Researcher: The target is a bacterial STAS domain-containing protein, and the stretch modelled may be one domain of a longer chain.
Target sequence: MQKQADIMIENHHLVVTGDLQFANVMLVYQKSLQQISSCHELVFDFSRLQSSDSSGLALMVEWIRLARQQNKKIRFEHLSEDILSIAKAAGIDGMFNGKNG
The binder is a 90-residue minibinder.
Starting design: MKKLSKKEKKEKMRKELKDIFEYFEDDDILDSFLSILVSQDEKKADKSFDFLAGIIYIRYSIRKGLKEPDKEFLKKLKEKKKIIKKILKE

Structure prediction before any mutation:
């Protein structure tokens, strides 16, 4: 059974949905590029994401790099405890929270 | 007496991983991951490398415009993991 994930613009936020896995994360990233180009500030909302493995964190790191290259503000909202736990285990949780203080 | 310091292990890992880190443009992220790898026990380092490999593969996939998995690059990542584990023991 193949799991699916998606991203869409809703109320000026980039809303991530479904189940992020290694097999589908590059498609979500590719789709996000069209949506990011229309945003002055990037707000990624994870409230509707059902599940993620470490690929979700890898995707977020790539979005941070893209925002830096485009001189856009970026933040992540409603990160699940699963994502934060993986980030802490990998030692990179500071990349998502430390500057937002 | 020939034990490697954490700094020497980081330098050796950076050299061994250079060909896959060409897809990173942010040396700070790479340095952070290497610091984490050398500071953890083998089980935690194994988990951290899997996350790093995921980031590398996603970046590789984006830069190459992949529509399908690149089995040969994934095999390269598995071989790098073995090298990292060897360095951690020294």
């Amino acid at each position: 059974m193949q799991k699916q994930a998606d991203i869409m613009i809703e109320n000026h936020h980039l809303v991530v949905t479904g189940d992020l896995q290694f097999a589908n994360v590059m498609l979500v990233y590719q789709k996000s590029l069209q949506q990011i180009s229309s945003c002055h500030e990037l707000v990624f909302d994870f409230s509707r994401l059902q599940s993620s493995d470490s690929s979700g964190l890898a995707l977020m790191v790539e979005w941070i790099r893209l925002a830096r290259q485009q001189n856009k503000k970026i933040r992540f909202e409603h990160l699940s405890e699963d994502i934060l736990s993986i980030a802490k285990a990998a030692g990179i949780d500071g990349m998502f929270n430390g500057k937002n203080g | 007496m020939k034990k490697l310091s954490k700094k020497e292990k980081k330098e050796k890992m950076r050299k061994e991983l250079k060909d896959i880190f060409e897809y990173f443009e942010d040396d700070d992220i790479l340095d952070s991951f290497l610091s984490i790898l050398v500071s953890q026990d083998e089980k935690k380092a194994d988990k951290s490398f899997d996350f790093l490999a995921g980031i590398i593969y996603i970046r590789y996939s984006i830069r190459k415009g992949l529509k399908e998995p690149d089995k040969e690059f994934l095999k390269k990542l598995k071989e790098k993991k073995k090298i990292i584990k060897k360095i951690l023991k020294e």
Where does it sit?

Modeller: On a surface built mostly from target helices. One patch runs from Val25 to Gln30, with Phe22 and Ala23 in the loop before it. A second runs from Ser54 to Arg65, and a third from Ser85 to Met95. Much of this is greasy, but Glu62 and Arg65 add charge, and the backbone around Ala89 to Gly91 offers polar groups. The binder answers mainly with helices 2 and 3: Phe33 and Ile36 lie against the target's Ile92 and Gly91, Phe51 and Ile55 against Ala90 and Ala58, and Arg59 pairs with Glu62. Everything here, structures and outcomes alike, is a model's prediction: likely, but not verified by experiment.

Researcher: Start in a binder loop, with leucine 66 to isoleucine. What happens?

Modeller: The mutation is predicted to be harmless, no more than a tie, so the starting design remains the running best. Leu66 only grazes the target's Met26, and Ile66 does little more, reaching Gln30 as well. The two side chains are alike in size and greasiness, which probably explains the small effect. The pose shifts a little, with contacts gained and lost elsewhere.

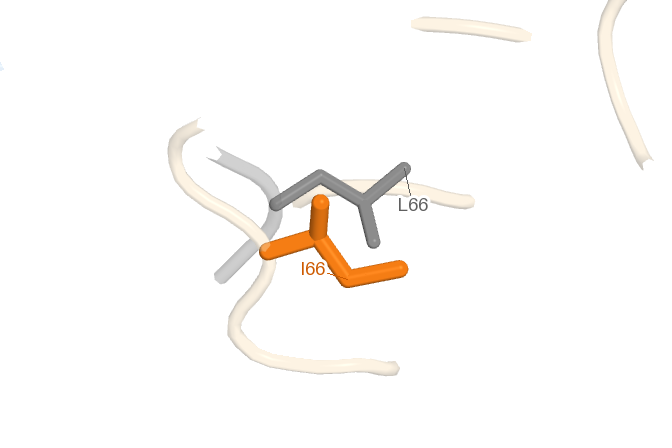
Leucine 66 to isoleucine, with the old side chain in gray and the new one in orange; no target residue, which would be blue, is close enough to be drawn. In every panel, a dashed line is a polar contact in that particular model; some don't hold up in repeat predictions, and the text doesn't count them.

Researcher: Next, four mutations together: glutamate 25 to tyrosine, aspartate 26 to lysine, phenylalanine 33 to proline and arginine 59 to lysine.

Modeller: This design comes out about level with the running best, which stays as it was. Tyr25 trades a hydrogen bond to the target's Gln69 for bonds to Glu62 and Arg65. Lys26 has no lasting contact, and Pro33 still touches Ile92. Lys59 keeps its positive charge near Arg65 but loses Arg59's salt bridge with Glu62. Gains and losses may offset each other, though the bundle can't show which mutation does what.

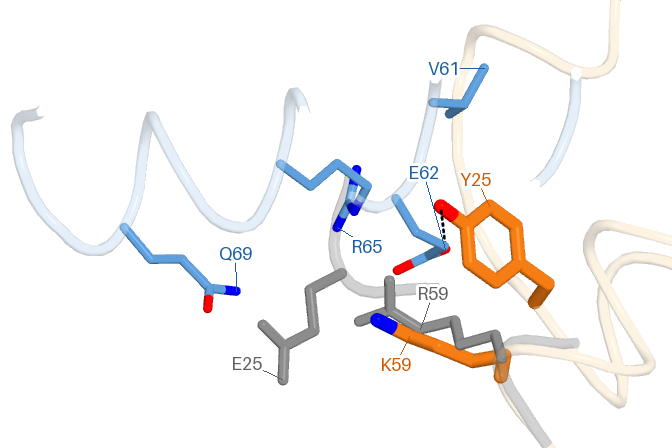
Arginine 59 to lysine and glutamate 25 to tyrosine, near target residues Val61, Glu62, Arg65 and Gln69.

Researcher: Now try glutamate 25 to aspartate, tyrosine 57 to phenylalanine, arginine 59 to tyrosine and isoleucine 62 to phenylalanine, again on the starting design.

Modeller: It is a poorer predicted binder, and the running best is kept. Before the change, Glu25 bonds to the target's Gln69, Tyr57 covers Phe22, Arg59 pairs with Glu62, and Ile62 rests on Tyr29. Afterwards the model can't settle on a placement for the binder, so there are no new contacts to read. Losing the charge at 59 may matter, but that is only one of four candidates.

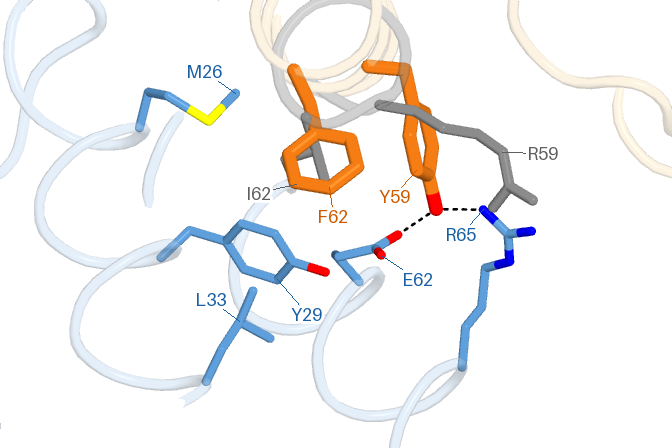
Arginine 59 to tyrosine and isoleucine 62 to phenylalanine, near target residues Met26, Tyr29, Leu33, Glu62 and Arg65.

Researcher: What about phenylalanine 33 to leucine, glycine 54 to alanine, isoleucine 55 to tyrosine and isoleucine 58 to valine?

Modeller: This design is more likely to bind, by the model, and it becomes the running best. Tyr55 lies against the target's Val61 and hydrogen-bonds to Arg65, where Ile55 had only a greasy contact with Ala58. Ala54 now touches Ser54, which Gly54 did not. Leu33 makes a lighter contact with Ile92 than Phe33 did, and Val58 keeps only Ala58 of its earlier partners. Tyrosine's mix of ring and hydroxyl plausibly suits a spot with both greasy and charged neighbors, but the four mutations share the credit.

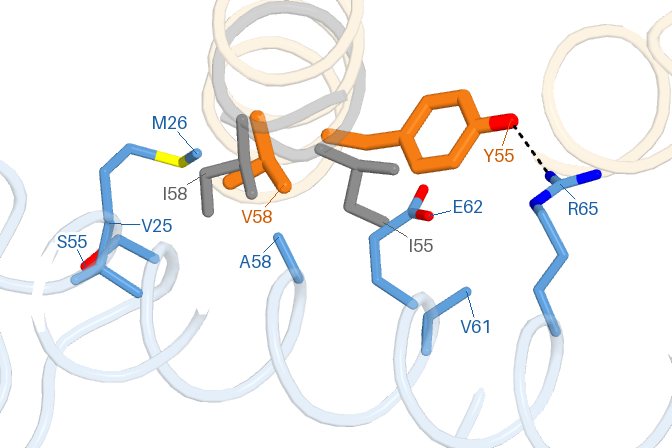
Isoleucine 58 to valine and isoleucine 55 to tyrosine, near target residues Val25, Met26, Ser55, Ala58, Val61, Glu62 and Arg65.

Researcher: On that new design, take a single mutation in helix 3: phenylalanine 51 to histidine.

Modeller: It is predicted to be harmful, so Phe51 stays. Phe51 fills a greasy patch formed by the target's Leu57, Ala58, Val61 and Ile92. His51 loses all four and only brushes Ser54. Histidine is smaller and more polar, so it is probably a weak substitute there. Other contacts form as the pose shifts, but they don't make up the loss.

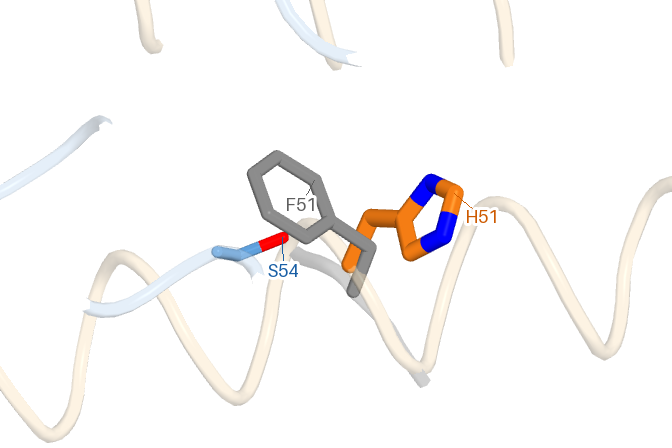
Phenylalanine 51 to histidine, near target residue Ser54, with the old binder laid onto the new pose.

Researcher: Then tyrosine 55 to arginine, arginine 59 to tryptophan and proline 69 to isoleucine, together.

Modeller: The model expects weaker binding from this design, and the running best is unchanged. Arg55 still lies along the target's Ala58 and Val61, but it puts a positive charge near Arg65, where Tyr55 had made a hydrogen bond. Trp59 touches Glu62 without the salt bridge that Arg59 provides. Ile69 keeps the contact with Ala23. The poorer charge pairing at 55 and 59 is a reasonable suspect, though the mutations aren't separated.

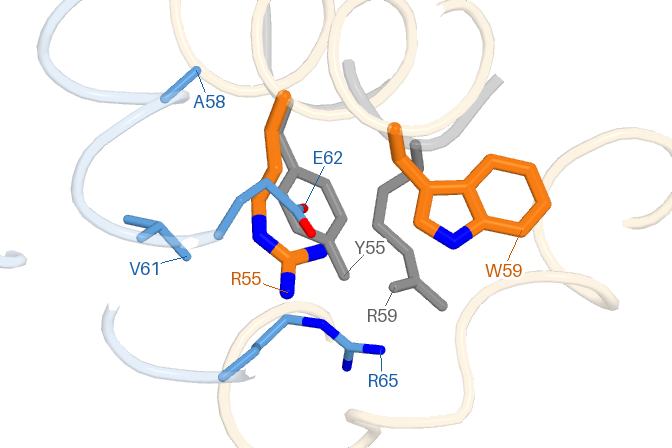
Tyrosine 55 to arginine and arginine 59 to tryptophan, near target residues Ala58, Val61, Glu62 and Arg65.

Researcher: Another group of four: leucine 33 to phenylalanine, lysine 47 to tyrosine, tyrosine 57 to valine and valine 58 to tyrosine.

Modeller: Much less likely to bind, by the model; the running best holds. In that design Leu33 grazes the target's Ile92, Lys47 lies on Ala89, Tyr57 covers Phe22, and Val58 sits on Ala58. With the mutations, the predicted placement is too uncertain to interpret. Swapping a large side chain for a small one at 57, and the reverse at 58, may upset the fit, but the contacts can't confirm it.

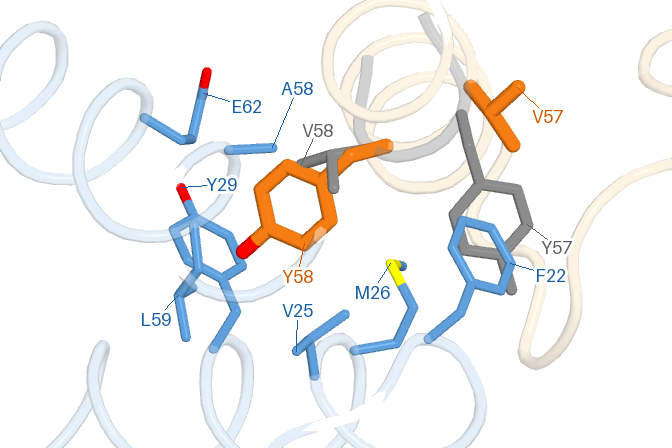
Valine 58 to tyrosine and tyrosine 57 to valine, near target residues Phe22, Val25, Met26, Tyr29, Ala58, Leu59 and Glu62.

Researcher: Back to position 55 on its own: tyrosine 55 to leucine.

Modeller: There is next to no predicted change, so Tyr55 is retained. Leu55 gives up the hydrogen bond to the target's Arg65 but keeps Val61 and adds Ala58. The added greasy contact may repay the lost polar one. The hydrogen bond, then, doesn't look essential.

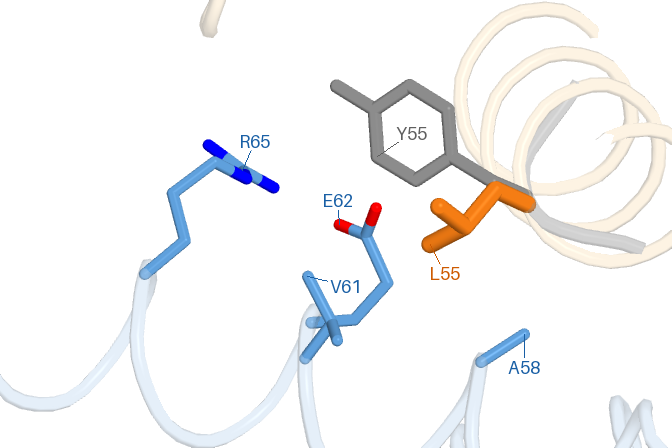
Tyrosine 55 to leucine, near target residues Ala58, Val61, Glu62 and Arg65.

Researcher: And a single mutation in helix 2, isoleucine 36 to asparagine?

Modeller: That is predicted to be very helpful, a large gain, and it becomes the running best. Ile36 rests on the target's Gly91 and makes no polar contact. Asn36 uses its side chain to hydrogen-bond to the backbone of Ala89 and Ala90, and it also touches Ala90. Around it, Gln40 bonds to the backbone of Ala89, Lys47 bonds to Ser85, and the backbone of Asp50 bonds to Ser54. The likely reason is that a polar side chain can satisfy exposed backbone groups that isoleucine cannot.

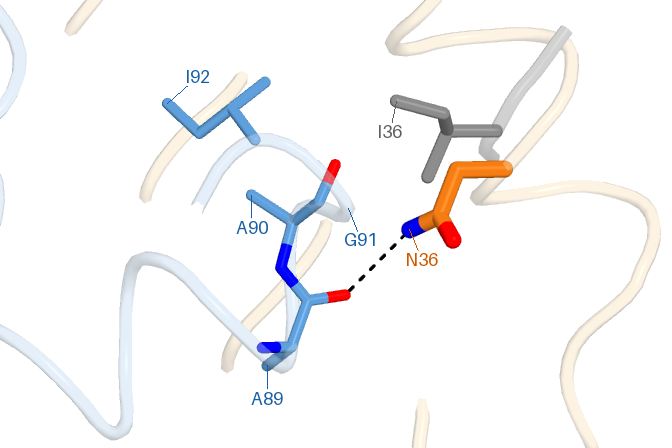
Isoleucine 36 to asparagine, near target residues Ala89, Ala90, Gly91 and Ile92.

Researcher: With Asn36 in place, try leucine 33 to serine, alanine 54 to asparagine and leucine 74 to methionine.

Modeller: The result is a poorer predicted binder, and none of the three is carried forward. Ser33 barely meets the target's Ala90, which Leu33 covers. Asn54 gains a hydrogen bond to Ser54 and touches Ser55, but loses Phe22. Met74 still covers Phe22. Less greasy contact at 33 and 54 could outweigh the new hydrogen bond, though the mutations can't be told apart.

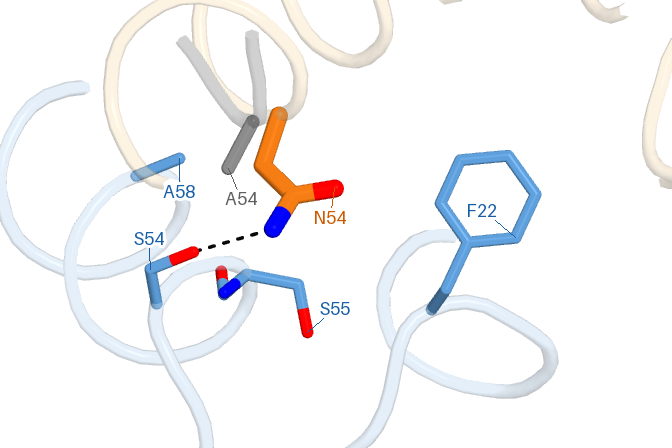
Alanine 54 to asparagine, near target residues Phe22, Ser54, Ser55 and Ala58.

Researcher: How do lysine 47 to arginine, tyrosine 57 to proline and leucine 66 to valine fare?

Modeller: Binding is predicted to suffer, so the running best stands. Arg47 still lies on the target's Ala89 but loses Lys47's hydrogen bond to Ser85. Pro57 keeps contact with Phe22, and Val66 grazes Met26 as Leu66 did. Elsewhere, Asn36 and Gln40 lose their bonds to the backbone of Ala89, and Asp50 loses its backbone bond to Ser54. Proline often disturbs a helix, so Pro57 may contribute, but that isn't isolated.

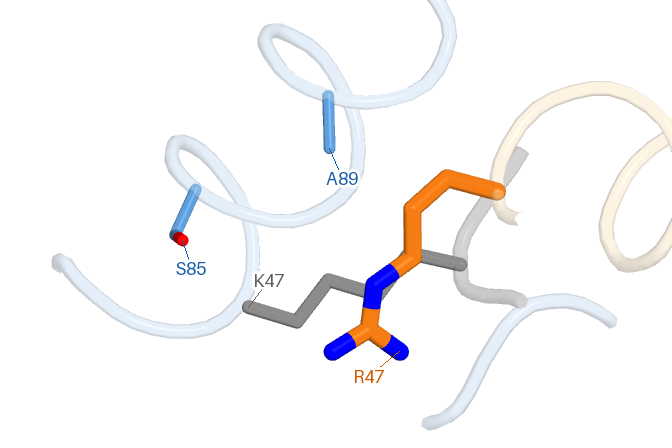
Lysine 47 to arginine, near target residues Ser85 and Ala89.

Researcher: Now isoleucine 29 to tyrosine, tyrosine 55 to aspartate, arginine 59 to glutamate and serine 61 to phenylalanine.

Modeller: This combination is predicted to be severely harmful, and it is set aside. Tyr29 makes only light contacts, much as Ile29 does. Asp55 forms a salt bridge with the target's Arg65 but gives up the greasy contact with Val61. Glu59 also pairs with Arg65, yet now sits near the like-charged Glu62, its former partner's place. Phe61 still touches Met26. New salt bridges evidently don't rescue the design; the lost greasy contact and the clash of charge at Glu62 are possible reasons.

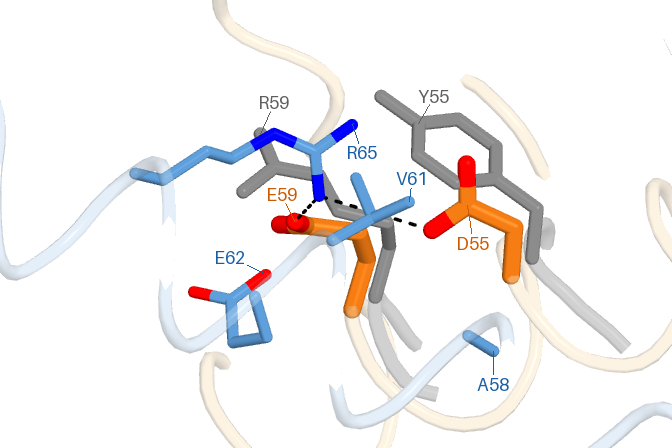
Tyrosine 55 to aspartate and arginine 59 to glutamate, near target residues Ala58, Val61, Glu62 and Arg65.

Researcher: Then isoleucine 29 to phenylalanine, lysine 67 to valine and isoleucine 84 to valine.

Modeller: A better predicted binder, and the new running best. Phe29 lies firmly on the target's Val61 and Ile92, where Ile29 had only light contacts. Val67 keeps Leu27 but drops Gln30, and position 84 doesn't touch the target in either form. Tyr55 loses its hydrogen bond to Arg65 and gains Ala58. The larger greasy surface at 29 is a likely contributor, but the mutations came as a set.

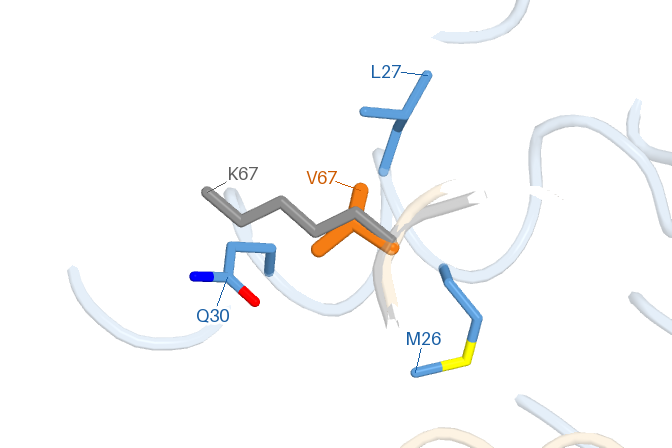
Lysine 67 to valine, near target residues Met26, Leu27 and Gln30.

Researcher: What does leucine 17 to methionine do, in helix 1?

Modeller: Almost nothing, by the model, and Leu17 stays. Neither side chain has a lasting contact with the target, and both are greasy and similar in size, which fits a neutral result.

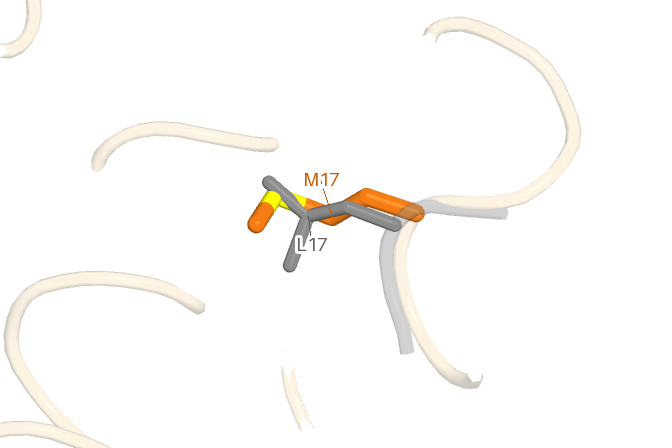
Leucine 17 to methionine, with no target residue close enough to be drawn.

Researcher: And alanine 54 to leucine, alone?

Modeller: It is far less likely to bind, by the model, so Ala54 is kept. Leu54 touches the same target residues as Ala54, Phe22 and Ser54, but Tyr57 loses its own contact with Phe22. Leucine is probably too bulky here and crowds its neighbor.

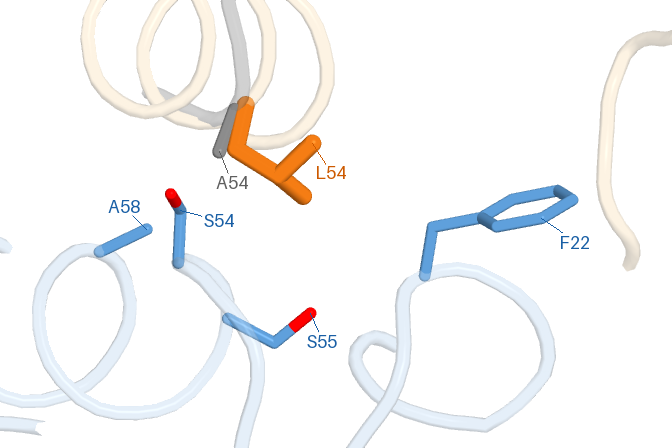
Alanine 54 to leucine, near target residues Phe22, Ser54, Ser55 and Ala58.

Researcher: Try leucine 17 to methionine again, now with lysine 18 to glycine and glutamate 25 to aspartate.

Modeller: The prediction drops sharply, and the running best doesn't change. Positions 17 and 18 don't touch the target before or after. Asp25 gains a salt bridge with the target's Arg65, yet the side-chain bonds from Asn36 and Gln40 to the backbone of Ala89 disappear, as does Lys47's bond to Ser85. Methionine 17 is neutral alone, so suspicion falls on the other two or on the combination. Glycine tends to loosen helices, which may matter at 18.

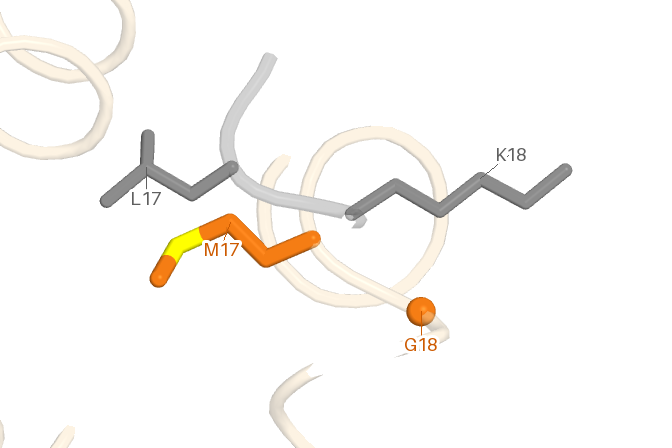
Leucine 17 to methionine and lysine 18 to glycine, with no target residue close enough to be drawn.

Researcher: So which design is the overall best?

Modeller: The one carrying Phe29, Leu33, Asn36, Ala54, Tyr55, Val58, Val67 and Val84. It is predicted to be a far better binder than the starting design, with a confident modelled interface.
Final design: MKKLSKKEKKEKMRKELKDIFEYFEDDDFLDSLLSNLVSQDEKKADKSFDFLAAYIYVRYSIRKGLVEPDKEFLKKLKEKKKIVKKILKE

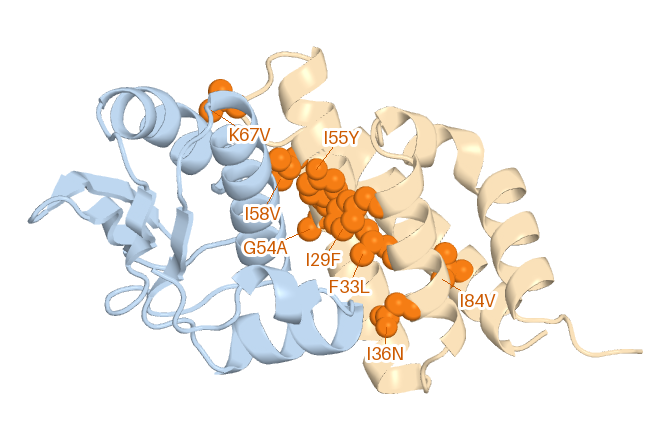
The whole final complex, with the target in pale blue, the binder in pale orange and the side chains that differ from the start as orange spheres.

Researcher: What does this target want from a binder?

Modeller: The predictions favor a greasy core with polar contacts at its edge. Position 51 carries much of that core and wants a large greasy ring: phenylalanine meets the target's Leu57, Ala58, Val61, Ala90 and Ile92, and histidine alone does worse. Position 29 seems to favor phenylalanine too, though only grouped mutations test it. Position 55 accepts tyrosine or leucine about equally; arginine and aspartate appear only in losing groups, so charge there is best avoided.

Position 36 gives the clearest lesson: asparagine, bonding to the backbone of Ala89 and Ala90, is strongly favored over isoleucine. Gln40 and Lys47 support that edge. Position 54 wants something small, since leucine is strongly disfavored. At 59, a positive charge facing Glu62 looks sensible: lysine is tolerated in a group, while tyrosine, tryptophan and glutamate all sit in losing ones. Tyr57 is worth keeping against Phe22, with the same doubt about grouping.

Avoid trading greasy contact for a lone new polar bond, and don't assume that residues away from the target are free to change.